The surface this nanobody covers on its target, an aminoacyl-tRNA hydrolase from the Terrabacteria group, is an exposed strand and the helices and loops around it.

Target sequence: MYAYVLVRTDISLAQQIVQVGHACLEAGRWFVWPDTPCNLVVLSVANVSDLQAAIERIQLAEVRIALFYEPDHQLGLTAACTEPISGAFRRLFRRFPLWNTDGASSARGPPHPVFS

Starting nanobody: EVQLLESGGGLVQPGGSLRLSCAASGRTSSSLLMGWFRQAPGKGREFVATIISSRSTTYYGDSVKGRFTISRDNSKNTAYLQMNSLRAEDTAVYYCAAALAITQVPSDSVFYTYWGQGTQVTVSS

Modelled complex:
């Protein structure tokens, strides 16, 4: 069984980690989990519009999803986590890049490697 | 395909009551949110009420709180909106909506993927 998290990458890296946590807690609150360990996959979306479009697509594929809406700093909708899924339903998520620090950090901070 | 079938609209005098029904059919009968939005002529869509299917938790728009009651019958996959103490400003087309999403802001229509055709409610003396 797999649960998929989608998180916006247009927020700070520290916030991305926190918002993934919040989305997982919401999914744990609302969905029934298997007795065996559930795999967790973290995926990236560029912004709120892409996250909203993904959430709509996931619902149309008949997958339930828990959203996290962050009130602080007017961040709004930041992340979402699916119910546990398996089999053919997992193919829906192949279109999203895996979360990582390389490609998703085009808006990274300024420090370049320098000698000191 | 999820289908939402609304009923119970009509004409009623101020102070009167109506009960709207919304029956869900199809593979997604286990919607997490079922509720109503309304749209009066020349106005935007307004949140009315929603119920979280798994826990019977309810949310109401400020303009209807205390007058309207949302409920559901899980055996029939049907939500009900009991509208009491109706006022002229309640005149609108009422749309049933459903979501397979759960959110902290159930008043935001963007998270509801499935919509009914609408039923007219007219409150007039």
């Amino acid at each position: 069984m797999y649960a998929y998290v989608l998180v916006r990458t247009d927020i700070s890296l520290a916030q991305q980690i926190v918002q993934v946590g919040h989305a997982c807690l919401e999914a744990g609150r609302w969905f029934v989990w298997p007795d065996t360990p559930c795999n967790l996959v973290v995926l990236s979306v560029a912004n709120v519009s892409d996250l909203q479009a993904a959430i709509e697509r996931i619902q149309l594929a008949e997958v339930r999803i828990a959203l996290f809406y962050e009130p602080d700093h007017q961040l709004g909708l930041t992340a979402a986590c699916t119910e546990p899924i398996s089999g053919a339903f997992r193919r829906l998520f192949r279109r999203f890049p895996l979360w990582n620090t390389d490609g998703a950090s085009s808006a990274r901070g300024p420090p370049h490697p320098v000698f000191s | 395909e999820v289908q939402l079938l609304e009923s119970g609209g009509g004409l009623v005098q101020p102070g009167g009551s109506l009960r709207l029904s919304c029956a869900a059919s199809g593979r997604t009968s286990s919607s997490l949110l079922m509720g109503w939005f309304r749209q009066a002529p020349g106005k935007g869509r307004e949140f009315v009420a929603t119920i979280i299917s798994s826990r019977s938790t309810t949310y109401y728009g400020d303009s209807v709180k205390g007058r309207f009651t949302i409920s559901r019958d899980n055996s029939k996959n049907t939500a009900y909106l009991q509208m009491n103490s109706l006022r002229a400003e309640d005149t609108a087309v009422y749309y049933c909506a459903a979501a397979l999403a759960i959110t902290q802001v159930p008043s935001d229509s963007v998270f509801y993927t499935y919509w009914g055709q609408g039923t007219q409610v007219t409150v007039s003396s």

Numbering runs sequentially along each chain, not by an antibody scheme. The binder's third binding loop, CDR3, forms backbone hydrogen bonds with target strand residues Ile65 and Leu67 and rests against helix residues Gln59 and Leu60. CDR1 meets target Phe31, Glu62 and Arg64, while CDR2 covers target Trp30. All structures and binding effects here are computed, not measured, and may be mistaken.

## Mutant 1

What happens when the binder takes Arg27Met in CDR1 and Ala101Gly in CDR3?

Result: A large predicted loss, so the starting design remains the current lead. Binder Arg27 originally lies against target Glu62, and Ala101 against target Leu67. The mutant cannot be placed reliably, leaving its contacts unknown. Removing a charge near glutamate or loosening CDR3 with glycine could each be responsible.

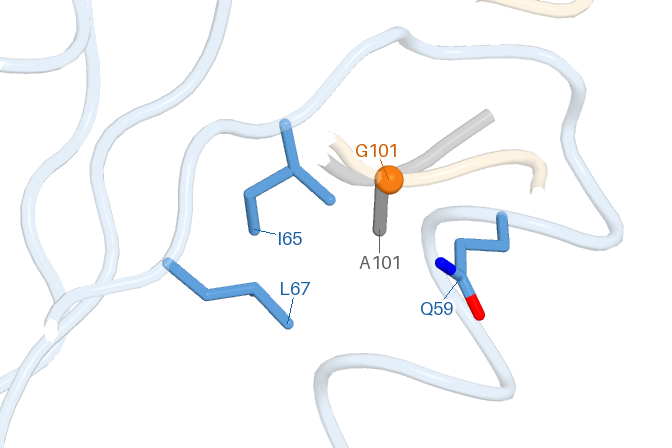
Ala101Gly is shown near target Gln59, Ile65 and Leu67, with the old side chain gray, the new residue orange and target residues blue. In every panel, a dashed line is a polar contact in that particular model; the text counts only contacts that most of the models share.

## Mutant 2

How do Leu100Gln and Tyr114Trp, both in CDR3, fare together?

Result: The pair scores far below the current lead. Gln100 keeps leucine's backbone hydrogen bonds but loses its packing against target Glu62 and Arg64. Trp114 touches target Gln59 and Leu60 without tyrosine's hydrogen bond to the Gln59 backbone, and binder Ile102 loses contact with target Ala66. Either substitution could be at fault, and neither is kept.

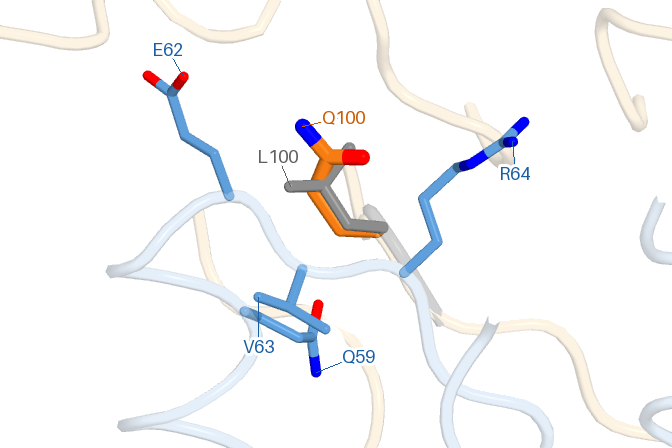
Leu100Gln is shown with target Gln59, Glu62, Val63 and Arg64.

## Mutant 3

What does Ser30Lys do in CDR1?

Result: The modelled interaction gets stronger, and this mutant becomes the current lead. Serine only grazes target Arg64, whereas lysine lies against target Glu62 and hydrogen bonds to its backbone. A long, positive side chain probably suits this spot because it can reach the acidic loop residue.

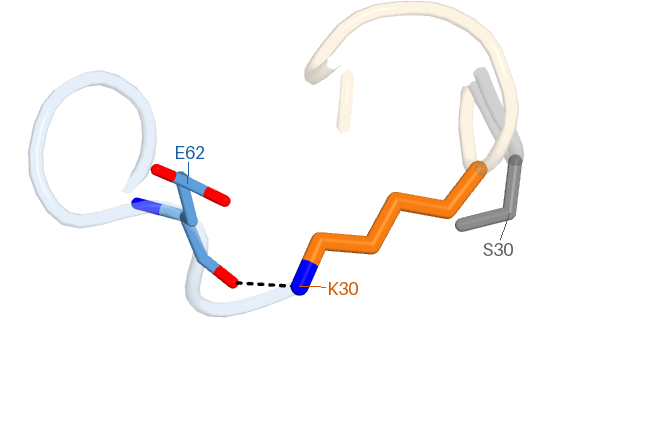
Ser30Lys appears beside target Glu62.

## Mutant 4

How does CDR1 respond to Leu32Tyr?

Result: The substitution is predicted to be very damaging and is dropped. Tyrosine touches target Phe31 and Arg64 just as leucine does, but binder Lys30 loses its hydrogen bond to target Glu62. The bulkier ring may push the loop out of position.

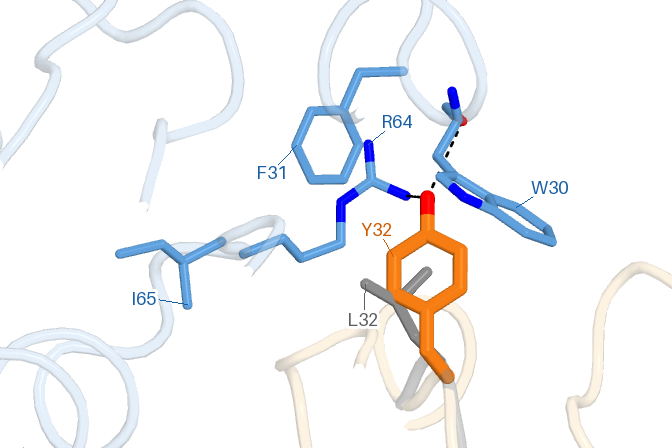
Leu32Tyr is drawn with target Trp30, Phe31, Arg64 and Ile65.

## Mutant 5

What follows from Ile102Arg in CDR3?

Result: The modelled interaction gets much weaker, so isoleucine stays. Ile102 nestles against target Trp30 and Ala66 while its backbone pairs with target Ile65 and Leu67. No dependable arrangement emerges with arginine, plausibly because its charge is poorly accommodated in this largely nonpolar spot.

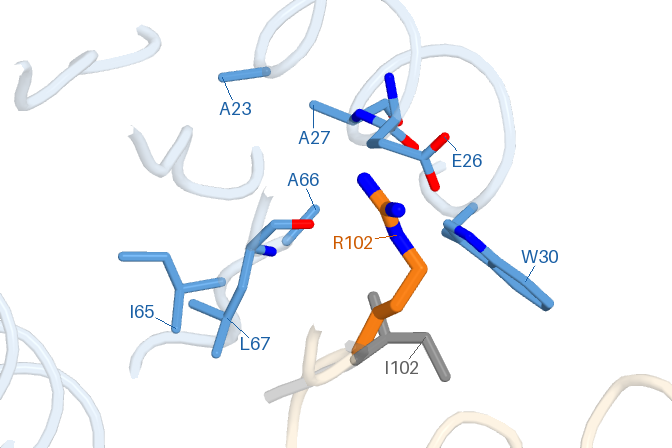
Ile102Arg is laid onto the earlier design's pose, near target Glu26, Trp30, Ile65, Ala66 and Leu67.

## Mutant 6

Does Val105Leu in CDR3 make a difference?

Result: It scores about level with the current lead, which keeps valine. Both side chains rest on target Tyr69, and the extra carbon finds no new partner.

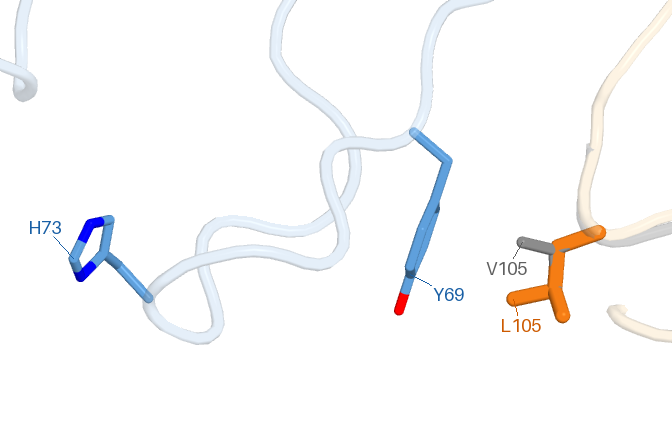
Val105Leu is shown beside target Tyr69 and His73.

## Mutant 7

What is the effect of Ala101Pro in CDR3?

Result: The predicted loss is large, and alanine is retained. In the current lead, Ala101 touches target Leu67 and its backbone hydrogen bonds to target Gln59. The mutant's placement is uncertain. Proline lacks an amide hydrogen and restricts the backbone, so it may distort the segment that pairs with the target strand.

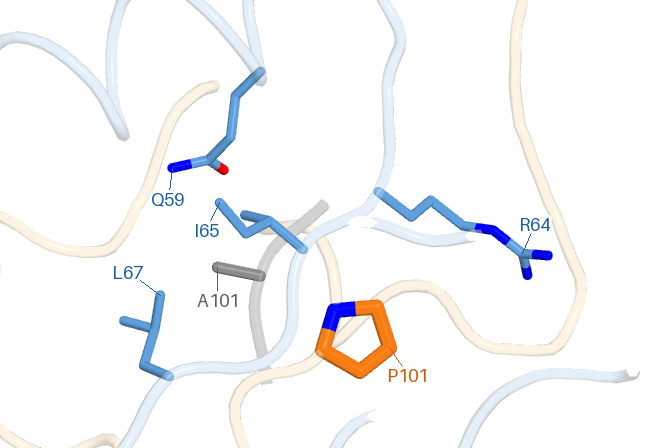
Ala101Pro is overlaid on the earlier design's pose, with target Gln59, Arg64, Ile65 and Leu67.

## Mutant 8

What comes of combining Ala99Tyr and Phe111Leu in CDR3?

Result: This mutant scores far below the current lead and is set aside. Beforehand, Ala99 just brushes target Gln59, while Phe111 lies against target Leu67, Tyr69 and Leu77. The new complex is too uncertain to read. Crowding by tyrosine and poorer nonpolar coverage by leucine are both possible causes.

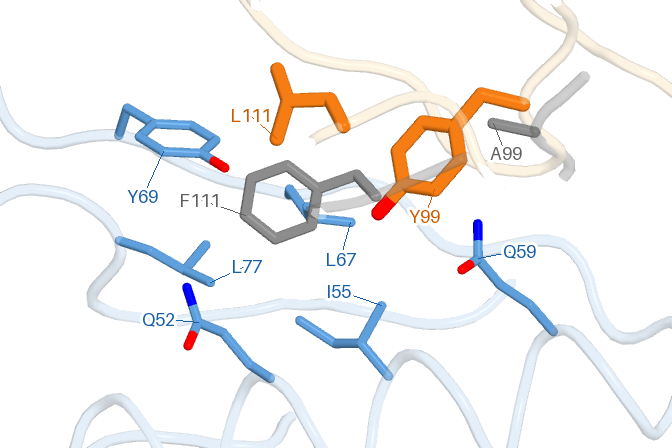
Phe111Leu and Ala99Tyr appear with target Gln59, Leu67, Tyr69 and Leu77.

## Mutant 9

How does Ile102Met in CDR3 compare with the current lead?

Result: It is predicted to be tolerated, with essentially no change, and is not adopted. Methionine preserves the backbone pairing and the contact with target Trp30. It gives up target Ala66, while binder Ala101 gains packing against target Gln59. Staying nonpolar may be what separates it from arginine here.

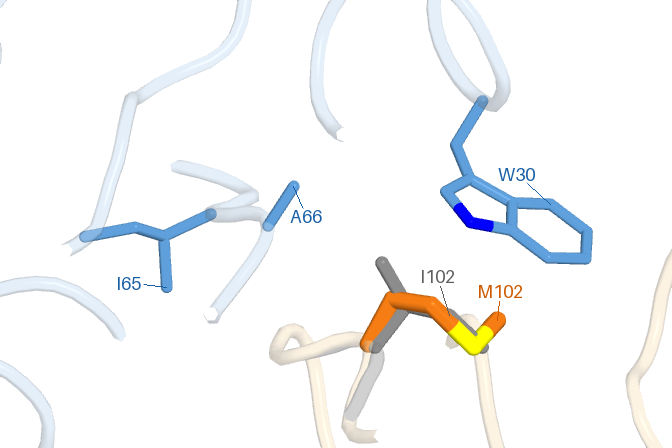
Ile102Met is drawn with target Trp30, Ile65 and Ala66.

## Mutant 10

What happens with Leu100Val alone in CDR3?

Result: The modelled interaction becomes far weaker, so leucine stays. Valine retains the backbone hydrogen bonds and touches target Gln59 and Arg64, but no longer reaches Glu62. Binder Phe111 also loses target Tyr69, although Ala101 gains packing against target Gln59. Leucine's extra length seems to matter even when the backbone pairing survives.

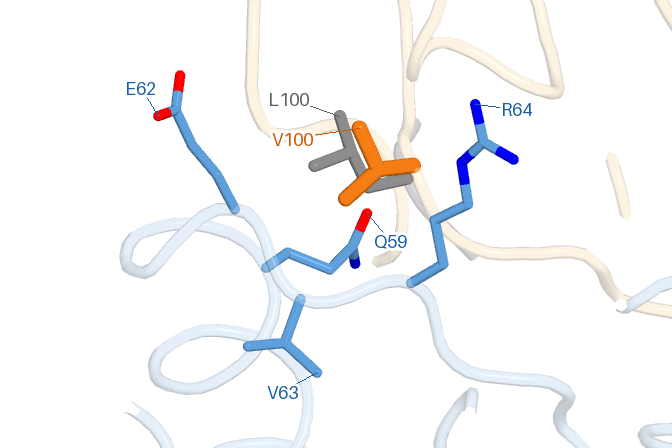
Leu100Val appears among target Gln59, Glu62, Val63 and Arg64.

## Mutant 11

Where does Ser31Ile in CDR1 leave the design?

Result: It brings a predicted gain and joins the current lead. Neither serine nor isoleucine makes a lasting contact with the target. A backbone hydrogen bond appears between binder framework residue Glu1 and target Glu62. The effect may be indirect, as the contacts at position 31 do not explain it.

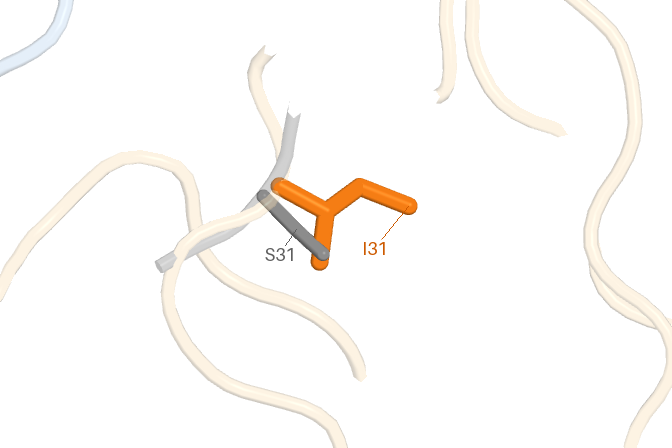
Ser31Ile is shown with no target residue close enough to draw.

## Mutant 12

What do Phe111Tyr and Thr113Val do together in CDR3?

Result: The pair is predicted to be advantageous, and both are carried forward. Tyr111 keeps phenylalanine's contacts with target Gln59, Leu67 and Leu77. Val113 gives up threonine's hydrogen bond to target Gln59 but adds Glu56 to its packing against Gln59 and Leu60. Binder Ala101 gains packing against Gln59, while Tyr114 loses its hydrogen bond to that residue. Better packing along the helix may outweigh the lost bonds, though neither substitution can be credited alone.

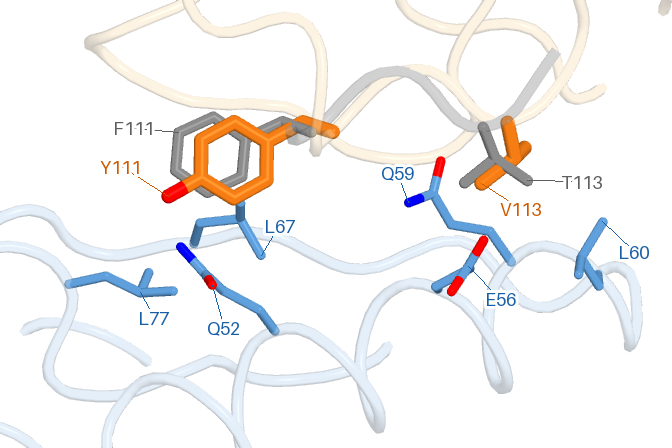
Phe111Tyr and Thr113Val are shown with target Glu56, Gln59, Leu60, Leu67 and Leu77.

## Mutant 13

How does CDR3 take Leu100Pro with Tyr111Trp?

Result: A large predicted loss leaves the current lead unchanged. Trp111 adds contacts with target Gln52 and Ile55, but Pro100 loses packing against target Glu62 and the backbone hydrogen bond to Gln59. Binder Ala101 loses its own bond to Gln59 and its contact with target Leu67. Binder Lys30 loses its bond to Glu62 and sits near the like charge of target Arg64. Proline may unsettle the loop, but tryptophan's bulk could also contribute.

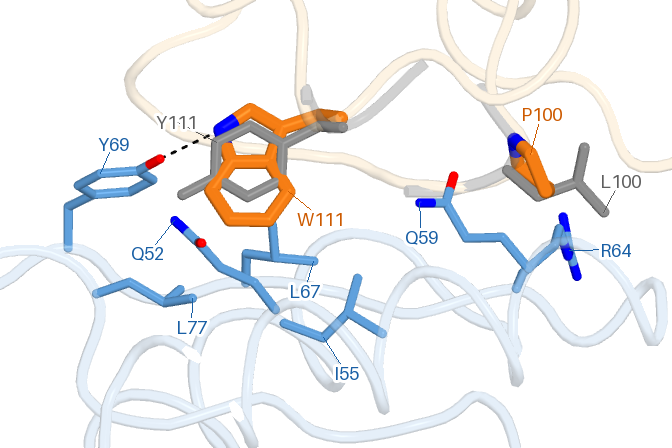
Tyr111Trp and Leu100Pro appear with target Gln52, Ile55, Gln59, Arg64 and Leu67.

## Mutant 14

What about Leu32Pro in CDR1 with Ser54Asn in CDR2?

Result: The mutant scores below the current lead and is not kept. Pro32 still touches target Arg64 but loses Phe31, while Asn54 reaches target Trp30, where serine has no steady contact. Binder Leu100 gains target Val63, and Ile102 loses target Ala66. Binder Lys30 loses both its hydrogen bond to target Glu62 and a salt bridge with target Glu83. A reshaped CDR1 is a plausible cause, though the substitutions are not tested separately.

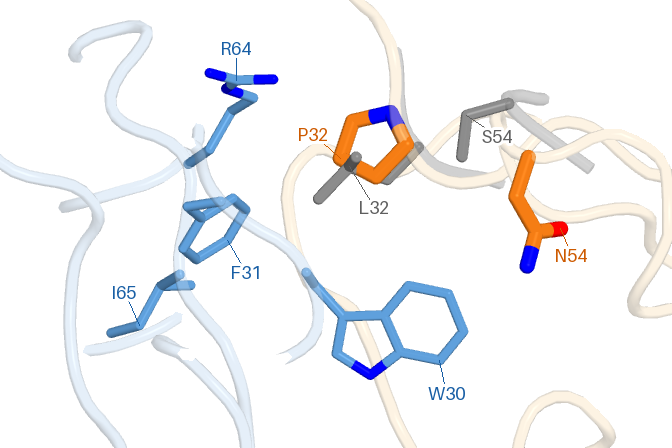
Leu32Pro and Ser54Asn are drawn with target Trp30, Phe31, Arg64 and Ile65.

## Mutant 15

How does Ile102Met fare now that the binder carries Ile31, Tyr111 and Val113?

Result: The modelled interaction is about unchanged, and isoleucine stays. Methionine again keeps the contact with target Trp30 and the backbone bonds to Ile65 and Leu67 while losing Ala66, which suggests that the Ala66 contact is dispensable.

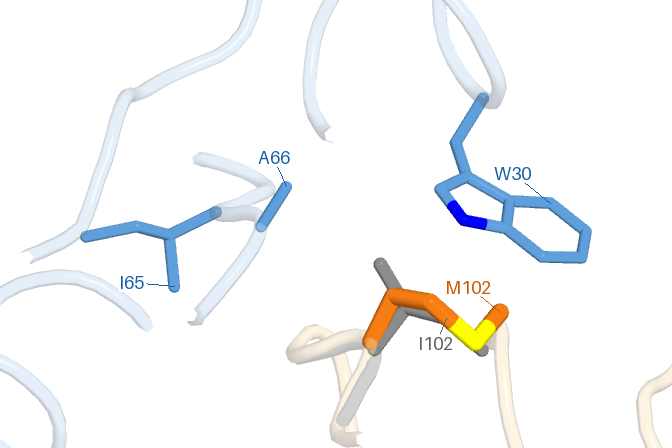
Ile102Met is shown beside target Trp30, Ile65 and Ala66.

## What does this target want from a binder?

The best design overall is mutant 12, which carries Ser30Lys, Ser31Ile, Phe111Tyr and Thr113Val. It scores far above the start, with a confidently predicted interface.

Final nanobody: EVQLLESGGGLVQPGGSLRLSCAASGRTSKILLMGWFRQAPGKGREFVATIISSRSTTYYGDSVKGRFTISRDNSKNTAYLQMNSLRAEDTAVYYCAAALAITQVPSDSVYYVYWGQGTQVTVSS

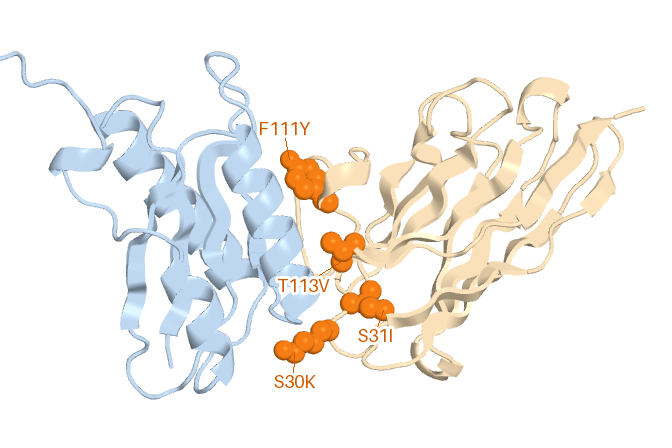
The whole final complex shows the target in pale blue and the binder in pale orange, with side chains that differ from the start as orange spheres.

The predictions favor a CDR3 whose residues 100 to 102 pair with the target strand at Ile65 and Leu67. They prefer leucine at binder position 100, reaching target Glu62, alanine at 101, and nonpolar isoleucine or methionine at 102 against target Trp30. Valine and leucine serve about equally at 105. Binder Tyr111 and Val113 are favored as a pair, putting an aromatic ring on target Leu67 and Leu77 and a small nonpolar group on the helix around Gln59.

In CDR1, the predictions favor a long, positive lysine at 30 near target Glu62 and Glu83, leucine at 32 against target Phe31 and Arg64, and, for unclear reasons, isoleucine at 31.

They argue against tyrosine at binder position 32, the shorter valine at 100, proline at 101 and charged arginine at 102. Proline at 32, glutamine or proline at 100, glycine at 101, and leucine or tryptophan at 111 are also suspect, though each appears only alongside another substitution.